The starting design is a 65-residue, three-helix minibinder against an acyl-[acyl-carrier-protein] desaturase from Actinomycetes. Every structure here is a computed model of the two proteins together, and every outcome is a prediction rather than a measurement.

Target sequence: MTEALAETERVLRELEPAVERLLERHLATAREWFPHQYVPWSAARDYDGPLDGTAWSPEQTALPQAVQDVLVVNLLTEDNLPSYHFEIATRFGRDGAWGTWVHRWTAEEDRHASVLRAYVHARRVVDPIALENLRMRHVGTGYHSGATTPLHALAYVTVQELATRQAHRNAGTACGDQVGEQLMARIAADENLHMLFYRDLFADALALYPGAALAALADVLEHFEMPGAMIPGFRRRAARIAASGIYNLDVHLEHVVAPLVRALKVTSLAGLGAVGEQAQERLGAHVEQLAERGARARELFERMEAVSRSSE

Starting binder sequence: DEEKRKKLAKLFVEYLYVQFGKEIVKNEINSYETLVEMLRDIDDEPFDEDELRKFIEEVKRLIRQ

Computed backbone of the complex, before any changes:
Amino acid sequence: MTEALAETERVLRELEPAVERLLERHLATAREWFPHQYVPWSAARDYDGPLDGTAWSPEQTALPQAVQDVLVVNLLTEDNLPSYHFEIATRFGRDGAWGTWVHRWTAEEDRHASVLRAYVHARRVVDPIALENLRMRHVGTGYHSGATTPLHALAYVTVQELATRQAHRNAGTACGDQVGEQLMARIAADENLHMLFYRDLFADALALYPGAALAALADVLEHFEMPGAMIPGFRRRAARIAASGIYNLDVHLEHVVAPLVRALKVTSLAGLGAVGEQAQERLGAHVEQLAERGARARELFERMEAVSRSSE
Amino acid sequence: DEEKRKKLAKLFVEYLYVQFGKEIVKNEINSYETLVEMLRDIDDEPFDEDELRKFIEEVKRLIRQ
Repeated sequence: MTEALAETERVLRELEPAVERLLERHLATAREWFPHQYVPWSAARDYDGPLDGTAWSPEQTALPQAVQDVLVVNLLTEDNLPSYHFEIATRFGRDGAWGTWVHRWTAEEDRHASVLRAYVHARRVVDPIALENLRMRHVGTGYHSGATTPLHALAYVTVQELATRQAHRNAGTACGDQVGEQLMARIAADENLHMLFYRDLFADALALYPGAALAALADVLEHFEMPGAMIPGFRRRAARIAASGIYNLDVHLEHVVAPLVRALKVTSLAGLGAVGEQAQERLGAHVEQLAERGARARELFERMEAVSRSSE
Repeated sequence: DEEKRKKLAKLFVEYLYVQFGKEIVKNEINSYETLVEMLRDIDDEPFDEDELRKFIEEVKRLIRQ
């Protein structure tokens, strides 16, 4: 057994009492919900093919383009659940409290792709054949997180759940369809509970390994990418999603990075050692950088508007 | 007019670089269709088709520099 494997086993063992406590809390808090109740089945109609229904066409889509983009990104991200399950089962194990959480999380996440796909098809949101072709390519490629340690894995899933919660919430608000808003709010509620589990588990990791855990958080935040970043065309869709305000620099800072830094009390941590103090400084600088970029983007937008208005 | 178009294009490119990063803009969000969609998400005023084409071509030229 390598030294890295022994270290991983030690971290997982030492965190397991916290996993047990947080799992018990999660099970007591989680609300039962059923995907079939969120789909507008009576609004759906058969597609072309074996059932001789109506082919999809662009005129059938009622949702704004940016909402279509975020639904595609969110759905395909959720579809890669088999790879995410493999990653967390490999990294956290399949036994004990960790294994119970891994399987419970996976079971809860499986509902998200199920309900989103049914909604997308019932509302004829996008070309279903193009969507399936993209799903085949994306899921067939798989996902590999690149996390190097259990602390990096925990930091990543904490940030990812919070970012995904916000993406679903904002997509629902922007969609102009009450059914879609309710559905995406339900998914976001699941993601919020997952974030709370991982965030509070990461707080326990900070107490045990303050320097190493804070360094892992800094590494993750400085290089953060959504799990869907490998979806073909992701950057173009993400750019349009950002331009629409559904998820951009301001959302990322205000609703993901800053709240997490506050909740983990990063700026008030003591006893960090040199590595942890450097990480604390890196996190502060990252927050400032995001704030400066956001302010600059808003200033540039205002200048563009002023130039547009000044012309005859 | 040409001077206003060039000024707006420069501001738009700088905005894109700040929002998304120069490498992403240069490599992934630089097609005519993508830039038009992003502009329309920011500004819903109708554009004359010829003015839009000239604007986006100037934006693409600046990105390629």

Residues numbered above 200 belong to the target, and the rest to the binder. The binder's first helix lies along the target helix spanning Arg293 to Ser308, meeting nonpolar Leu300, Met304 and Val307. Its second and third helices face a neighboring stretch, where Arg235, Arg236 and Arg240 lie beside Ala239 and Ala243. Each design below is made from, and compared with, the working design, meaning the best so far.

## Design 1: Asp41→Ile

Note that Asp41→Ile is expected to strengthen the complex with the target. In the third helix, aspartate touches only Ala243, while isoleucine also rests against Arg240. Arginine has a hydrocarbon stem below its charged tip, which probably suits a nonpolar neighbor. The replacement enters the working design.

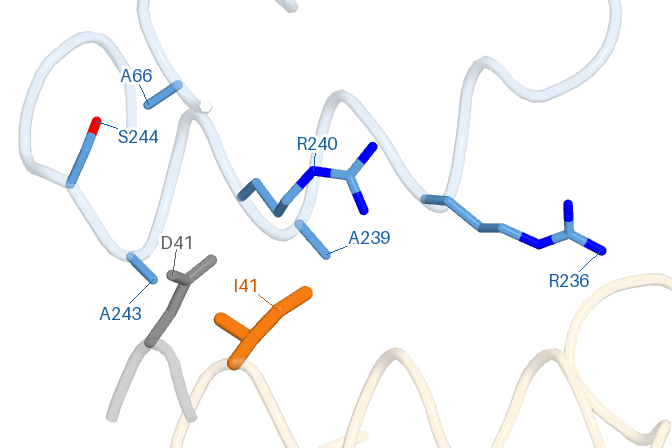
Asp41→Ile, with the old side chain in gray, the new one in orange, and target residues including Arg240 and Ala243 in blue. Throughout, dashed lines are the polar contacts of just the one model drawn; only those that persist from model to model count as bonds in the text.

## Design 2: Leu11→Arg and Phe20→Tyr

Put simply, Leu11→Arg with Phe20→Tyr is predicted to make this binder stick far less tightly. In the first helix, Leu11 had leaned on Arg303 and Met304, and Phe20 on Ala239. The variant cannot be placed reliably, so its contacts are unknown. Repulsion from Arg303 or a poorly accommodated hydroxyl could contribute. Neither replacement is kept.

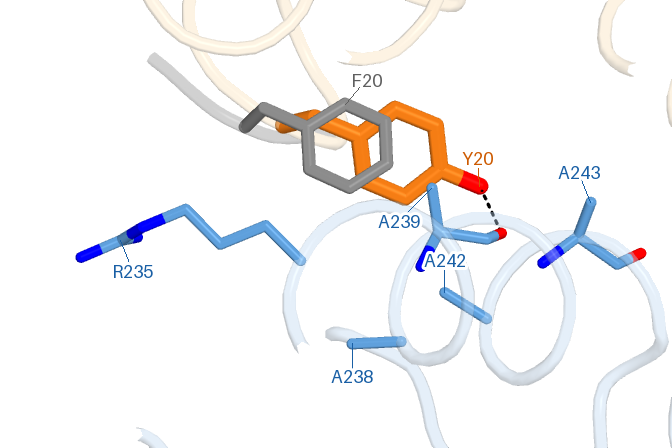
Phe20→Tyr near target Arg235, Ala239 and Ala242.

## Design 3: Leu8→Ala and Glu14→Arg

If Leu8→Ala and Glu14→Arg are engineered into the first helix, the target is expected to find the binder a looser partner. Alanine only grazes Met304 and Val307, which leucine covered. Arg14 still touches Leu300, but puts a positive charge beside Arg296 where glutamate made a salt bridge. Either change could be costly, and both are dropped.

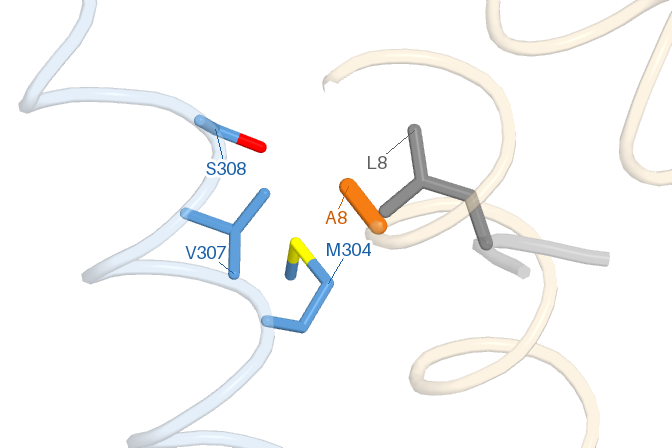
Leu8→Ala beside target Met304, Val307 and Ser308.

## Design 4: Leu11→Phe and Ile41→Met

Following Leu11→Phe and Ile41→Met, the modeled complex is much less stable. Leu11 had met Arg303 and Met304, and Ile41 had met Arg240 and Ala243, but no dependable arrangement emerges for their successors. Both new residues are nonpolar, suggesting that shape matters at one or both sites. The working design stands.

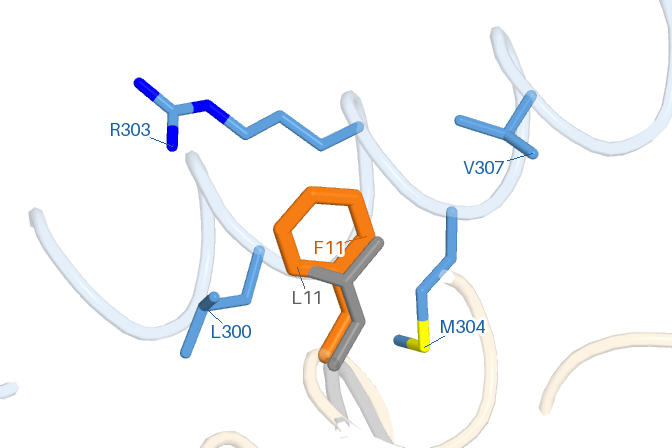
Leu11→Phe among target Leu300, Arg303, Met304 and Val307.

## Design 5: Asp43→Leu

Our model estimates that Asp43→Leu boosts binding. In the loop after the third helix, aspartate has no consistent partner on the target, whereas leucine reaches Met304. It likely extends the hydrophobic cluster that the first helix forms around that methionine. Leu43 joins Ile41 in the working design.

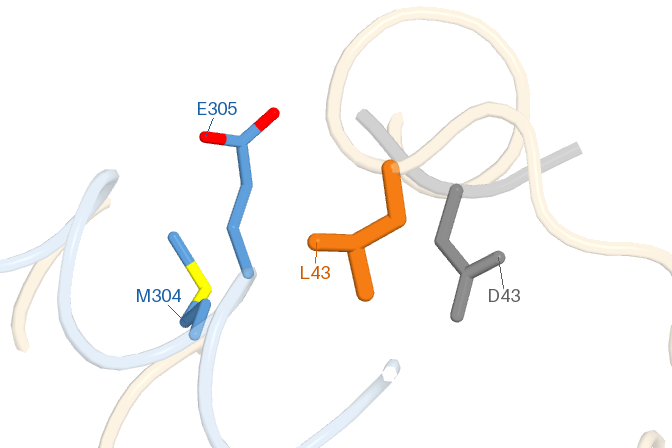
Asp43→Leu near target Met304 and Glu305.

## Design 6: Tyr15→Val and Glu28→Gln

Tyr15→Val together with Glu28→Gln is expected to weaken the complex greatly. From the first helix, Tyr15 spans Ala297, Leu300, Phe301 and Met304, while valine reaches only Leu300. In the second helix, Gln28 stays against Arg235 but lacks the charge for a salt bridge. The two losses cannot be weighed separately here, and the pair is set aside.

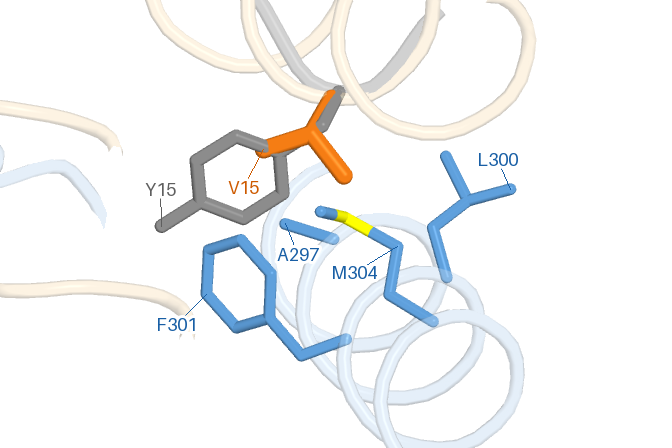
Tyr15→Val facing target Ala297, Leu300, Phe301 and Met304.

## Design 7: Asp1→Asn and Gln19→Ile

In plain terms, Asp1→Asn with Gln19→Ile is predicted to make the binder stick more tightly. At the chain's tip, Asp1 only brushes Glu312, whereas Asn1 hydrogen-bonds to its backbone and may ease repulsion between the acids. In the first helix, Ile19 gives up glutamine's contact with Ala297, and a backbone hydrogen bond to Arg293 appears. Phe20 and Ile29 also settle against Arg235. Neither replacement can take sole credit, and both are carried forward.

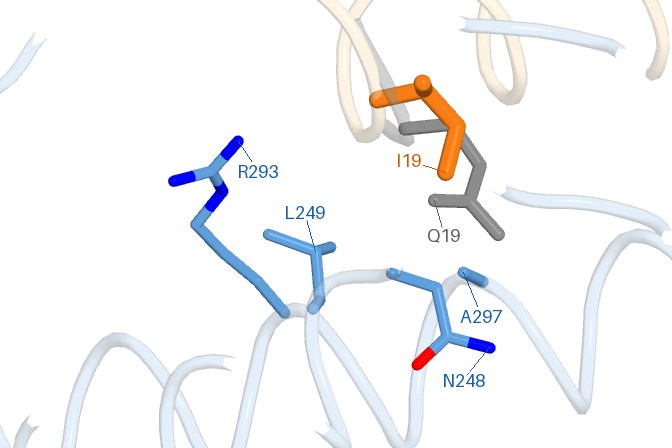
Gln19→Ile near target Leu249, Arg293 and Ala297.

## Design 8: Leu11→Gln and Glu28→Gln

If Leu11→Gln and Glu28→Gln are built in, the target is predicted to find the binder a far looser partner. Gln11 retains leucine's contacts with Arg303 and Met304, but brings a polar amide to a largely nonpolar surface. Gln28 reduces the Arg235 salt bridge to a hydrogen bond, and Asn1 loses its bond to Glu312. Any of these may contribute, and the working design is unchanged.

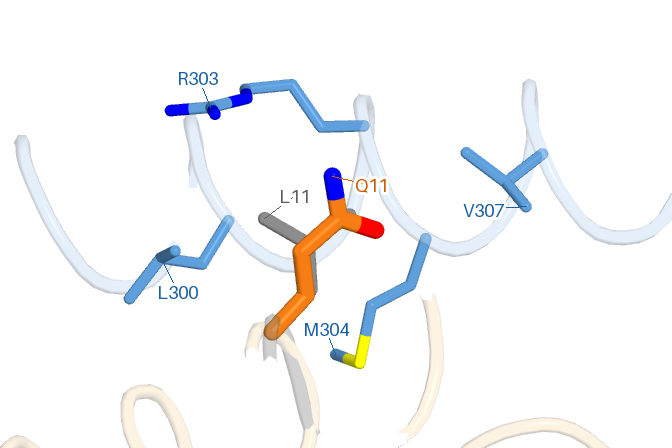
Leu11→Gln with target Leu300, Arg303, Met304 and Val307.

## Design 9: Leu8→Ala

Following Leu8→Ala alone, the computed complex is less stable. Leucine's contacts with Met304 and Val307 shrink to a glancing touch on Val307, and nearby Lys4 loses its hydrogen bond to Ser308. A methyl group appears too short to fill this space, so it may also account for some of the loss in design 3. Leu8 stays.

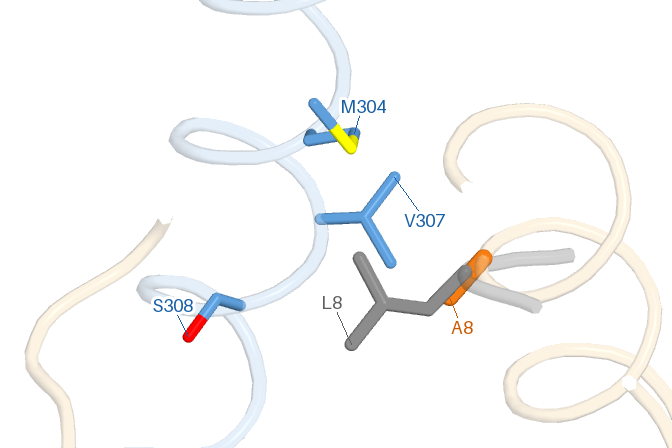
Leu8→Ala opposite target Met304, Val307 and Ser308.

## Design 10: Glu28→Tyr

Our model estimates that Glu28→Tyr diminishes binding. Tyrosine lies against Arg235 and makes a backbone hydrogen bond with Arg236, but glutamate's salt bridge to Arg235 is gone. The new contacts apparently do not repay the lost charge pairing, so Glu28 is retained.

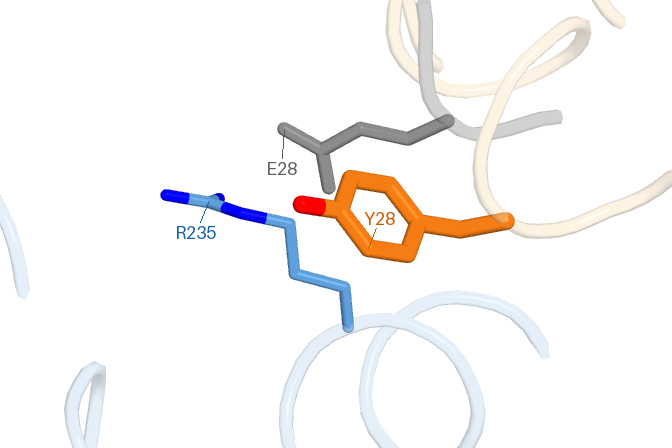
Glu28→Tyr beside target Arg235.

## Design 11: Tyr15→Ile

Note that Tyr15→Ile is expected to weaken the complex. Isoleucine keeps Leu300 and Met304 as neighbors and trades Ala297 for Phe301. That exchange alone does not explain the result, though a broad ring may cover this surface better than a branched side chain does. Tyr15 remains.

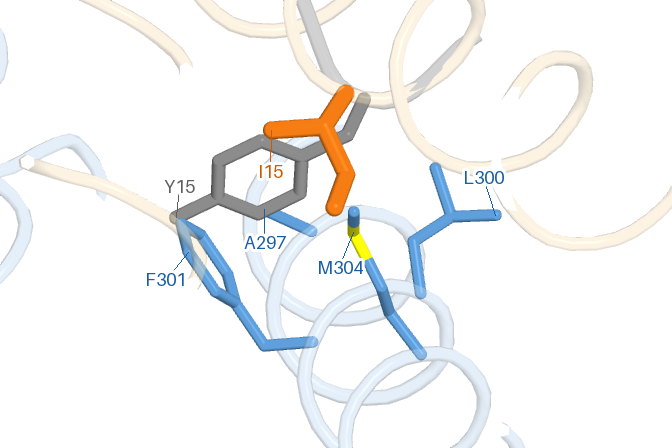
Tyr15→Ile facing target Ala297, Leu300, Phe301 and Met304.

## Design 12: Glu28→Asp

Put simply, Glu28→Asp makes the modeled binder stick less tightly. Aspartate carries the same charge and touches Arg235, yet forms no salt bridge. Being one methylene shorter, it probably cannot place its carboxylate where glutamate does. The working design keeps Glu28.

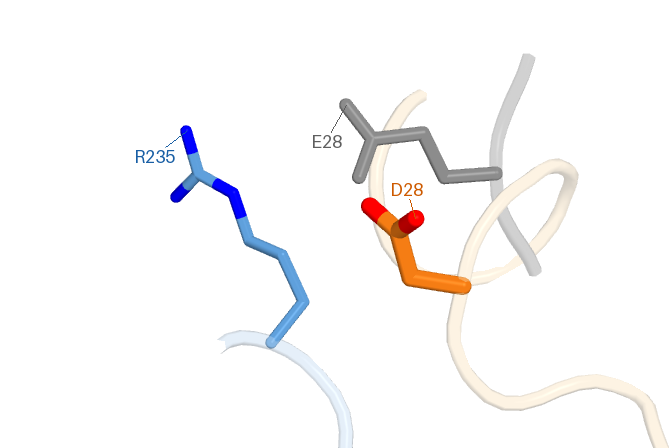
Glu28→Asp beside target Arg235.

## Design 13: Met38→Val

If Met38→Val is engineered into the third helix, the binder is expected to become a looser partner. Methionine stretches across Arg235, Arg236 and Ala239, while valine meets only Ala239. A long, flexible side chain seems better able to reach the arginines, and Met38 is kept.

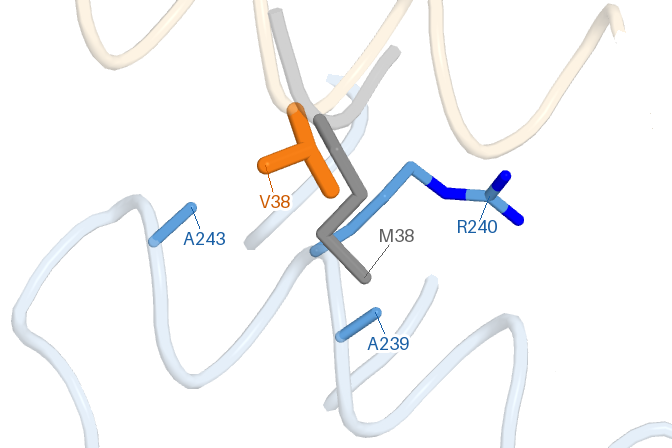
Met38→Val near target Ala239, Arg240 and Ala243, with the old binder superimposed on the new pose.

## Design 14: Ile29→Gln

Following Ile29→Gln, the predicted complex is far less stable. Isoleucine, in the loop after the second helix, rests on Arg235, whereas glutamine finds no lasting contact. Distant Asn1 and Lys4 also lose hydrogen bonds to the target, so the replacement may disturb how the whole binder sits. It is not adopted.

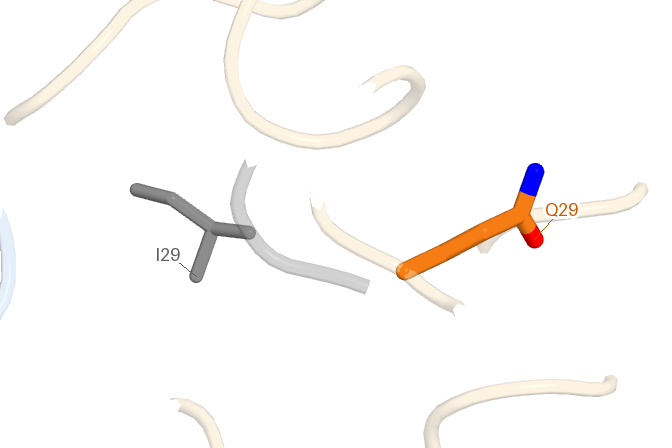
Ile29→Gln, with the old binder superimposed on the new pose and no target residue near enough to be drawn.

## Design 15: Leu43→Asp

Our model estimates that Leu43→Asp sharply diminishes binding. Restoring the starting aspartate removes the loop's contact with Met304, and nearby Glu45 comes away from Ser308. This mirrors design 5 and supports the idea that leucine anchors the loop on a nonpolar patch. Leu43 stays.

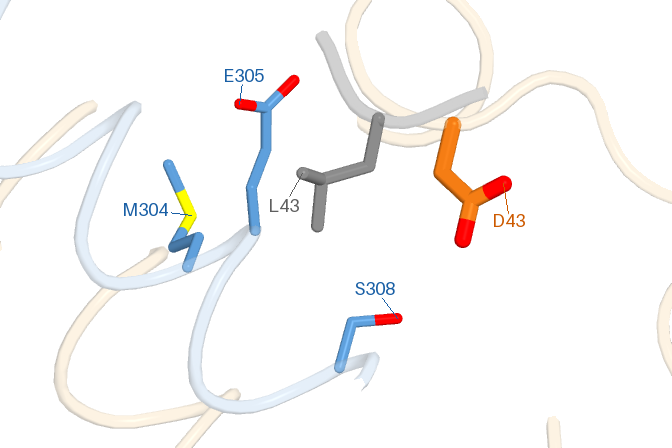
Leu43→Asp near target Met304, Glu305 and Ser308.

## Design 16: Leu11→Glu

Leu11→Glu is expected to weaken the complex greatly. Where leucine lay against Arg303 and Met304, glutamate touches Leu300 and Met304 and forms a salt bridge with Arg303. Stripping water from a charge among these nonpolar residues probably costs more than the bridge returns. The working design keeps Leu11.

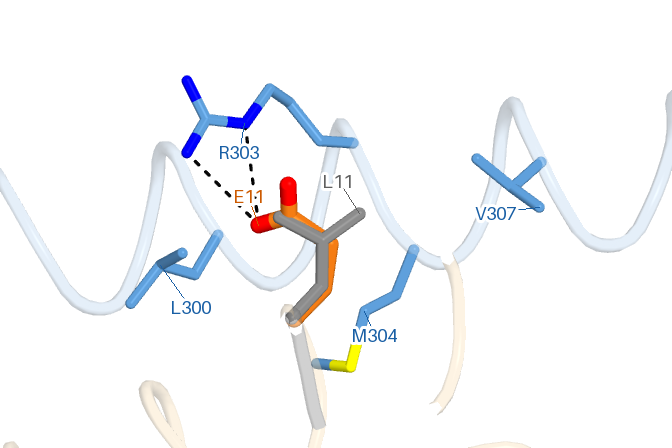
Leu11→Glu among target Leu300, Arg303, Met304 and Val307.

## Design 17: Val18→Glu and Ile41→Asp

In short, Val18→Glu with Ile41→Asp is predicted to make the binder stick far less tightly. In the first helix, Glu18 gains a salt bridge to Arg296 and keeps the backbone hydrogen bond to Arg293, but loses valine's packing against that residue. Asp41 pairs with Arg240 and leaves Ala239. Added salt bridges again seem a poor trade for nonpolar contact, although each replacement's share is unknown. Neither is kept.

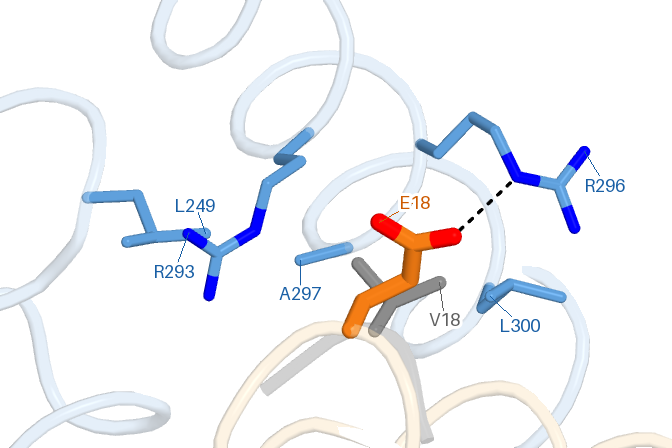
Val18→Glu near target Arg293, Arg296 and Ala297.

## What this target wants

The best overall is design 7, which carries Asp1→Asn, Gln19→Ile, Asp41→Ile and Asp43→Leu. It is predicted to bind far better than the starting design, and its interface is modeled with confidence.

Final binder sequence: NEEKRKKLAKLFVEYLYVIFGKEIVKNEINSYETLVEMLRIILDEPFDEDELRKFIEEVKRLIRQ

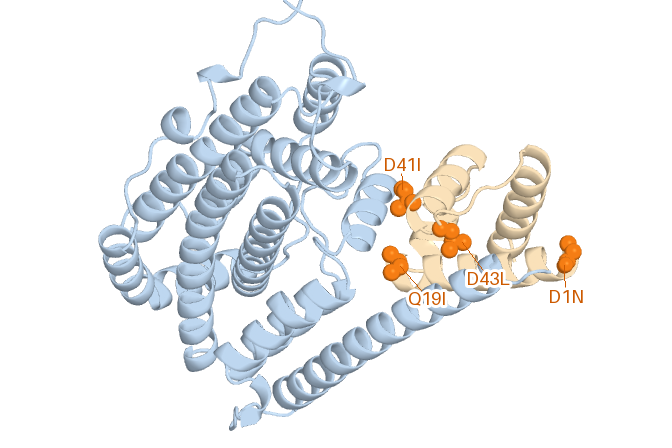
The final complex, with the target in pale blue, the binder in pale orange, and side chains that differ from the start as orange spheres.

The predictions favor nonpolar coverage of the target's Leu300, Met304 and Val307, supplied by leucines at binder positions 8, 11 and 43 and a tyrosine at 15. Every design that replaces Leu11 fares far worse, although only glutamate is tested there alone.

Along the target's Arg235 to Arg240 stretch, they also favor hydrophobic side chains with enough reach: Ile29, Met38 and Ile41. Position 28 does best with glutamate, which has both the charge and the length to pair with Arg235. Support for Asn1, Glu14, Val18, Ile19 and Phe20 comes only from paired replacements and is less certain.

The predictions argue against shortening the side chains at positions 8, 15, 28 and 38, and against making the nonpolar contacts polar. In particular, a nearby target arginine is not reason enough to swap a well-seated hydrophobic residue for an acid, even when the model shows a new salt bridge.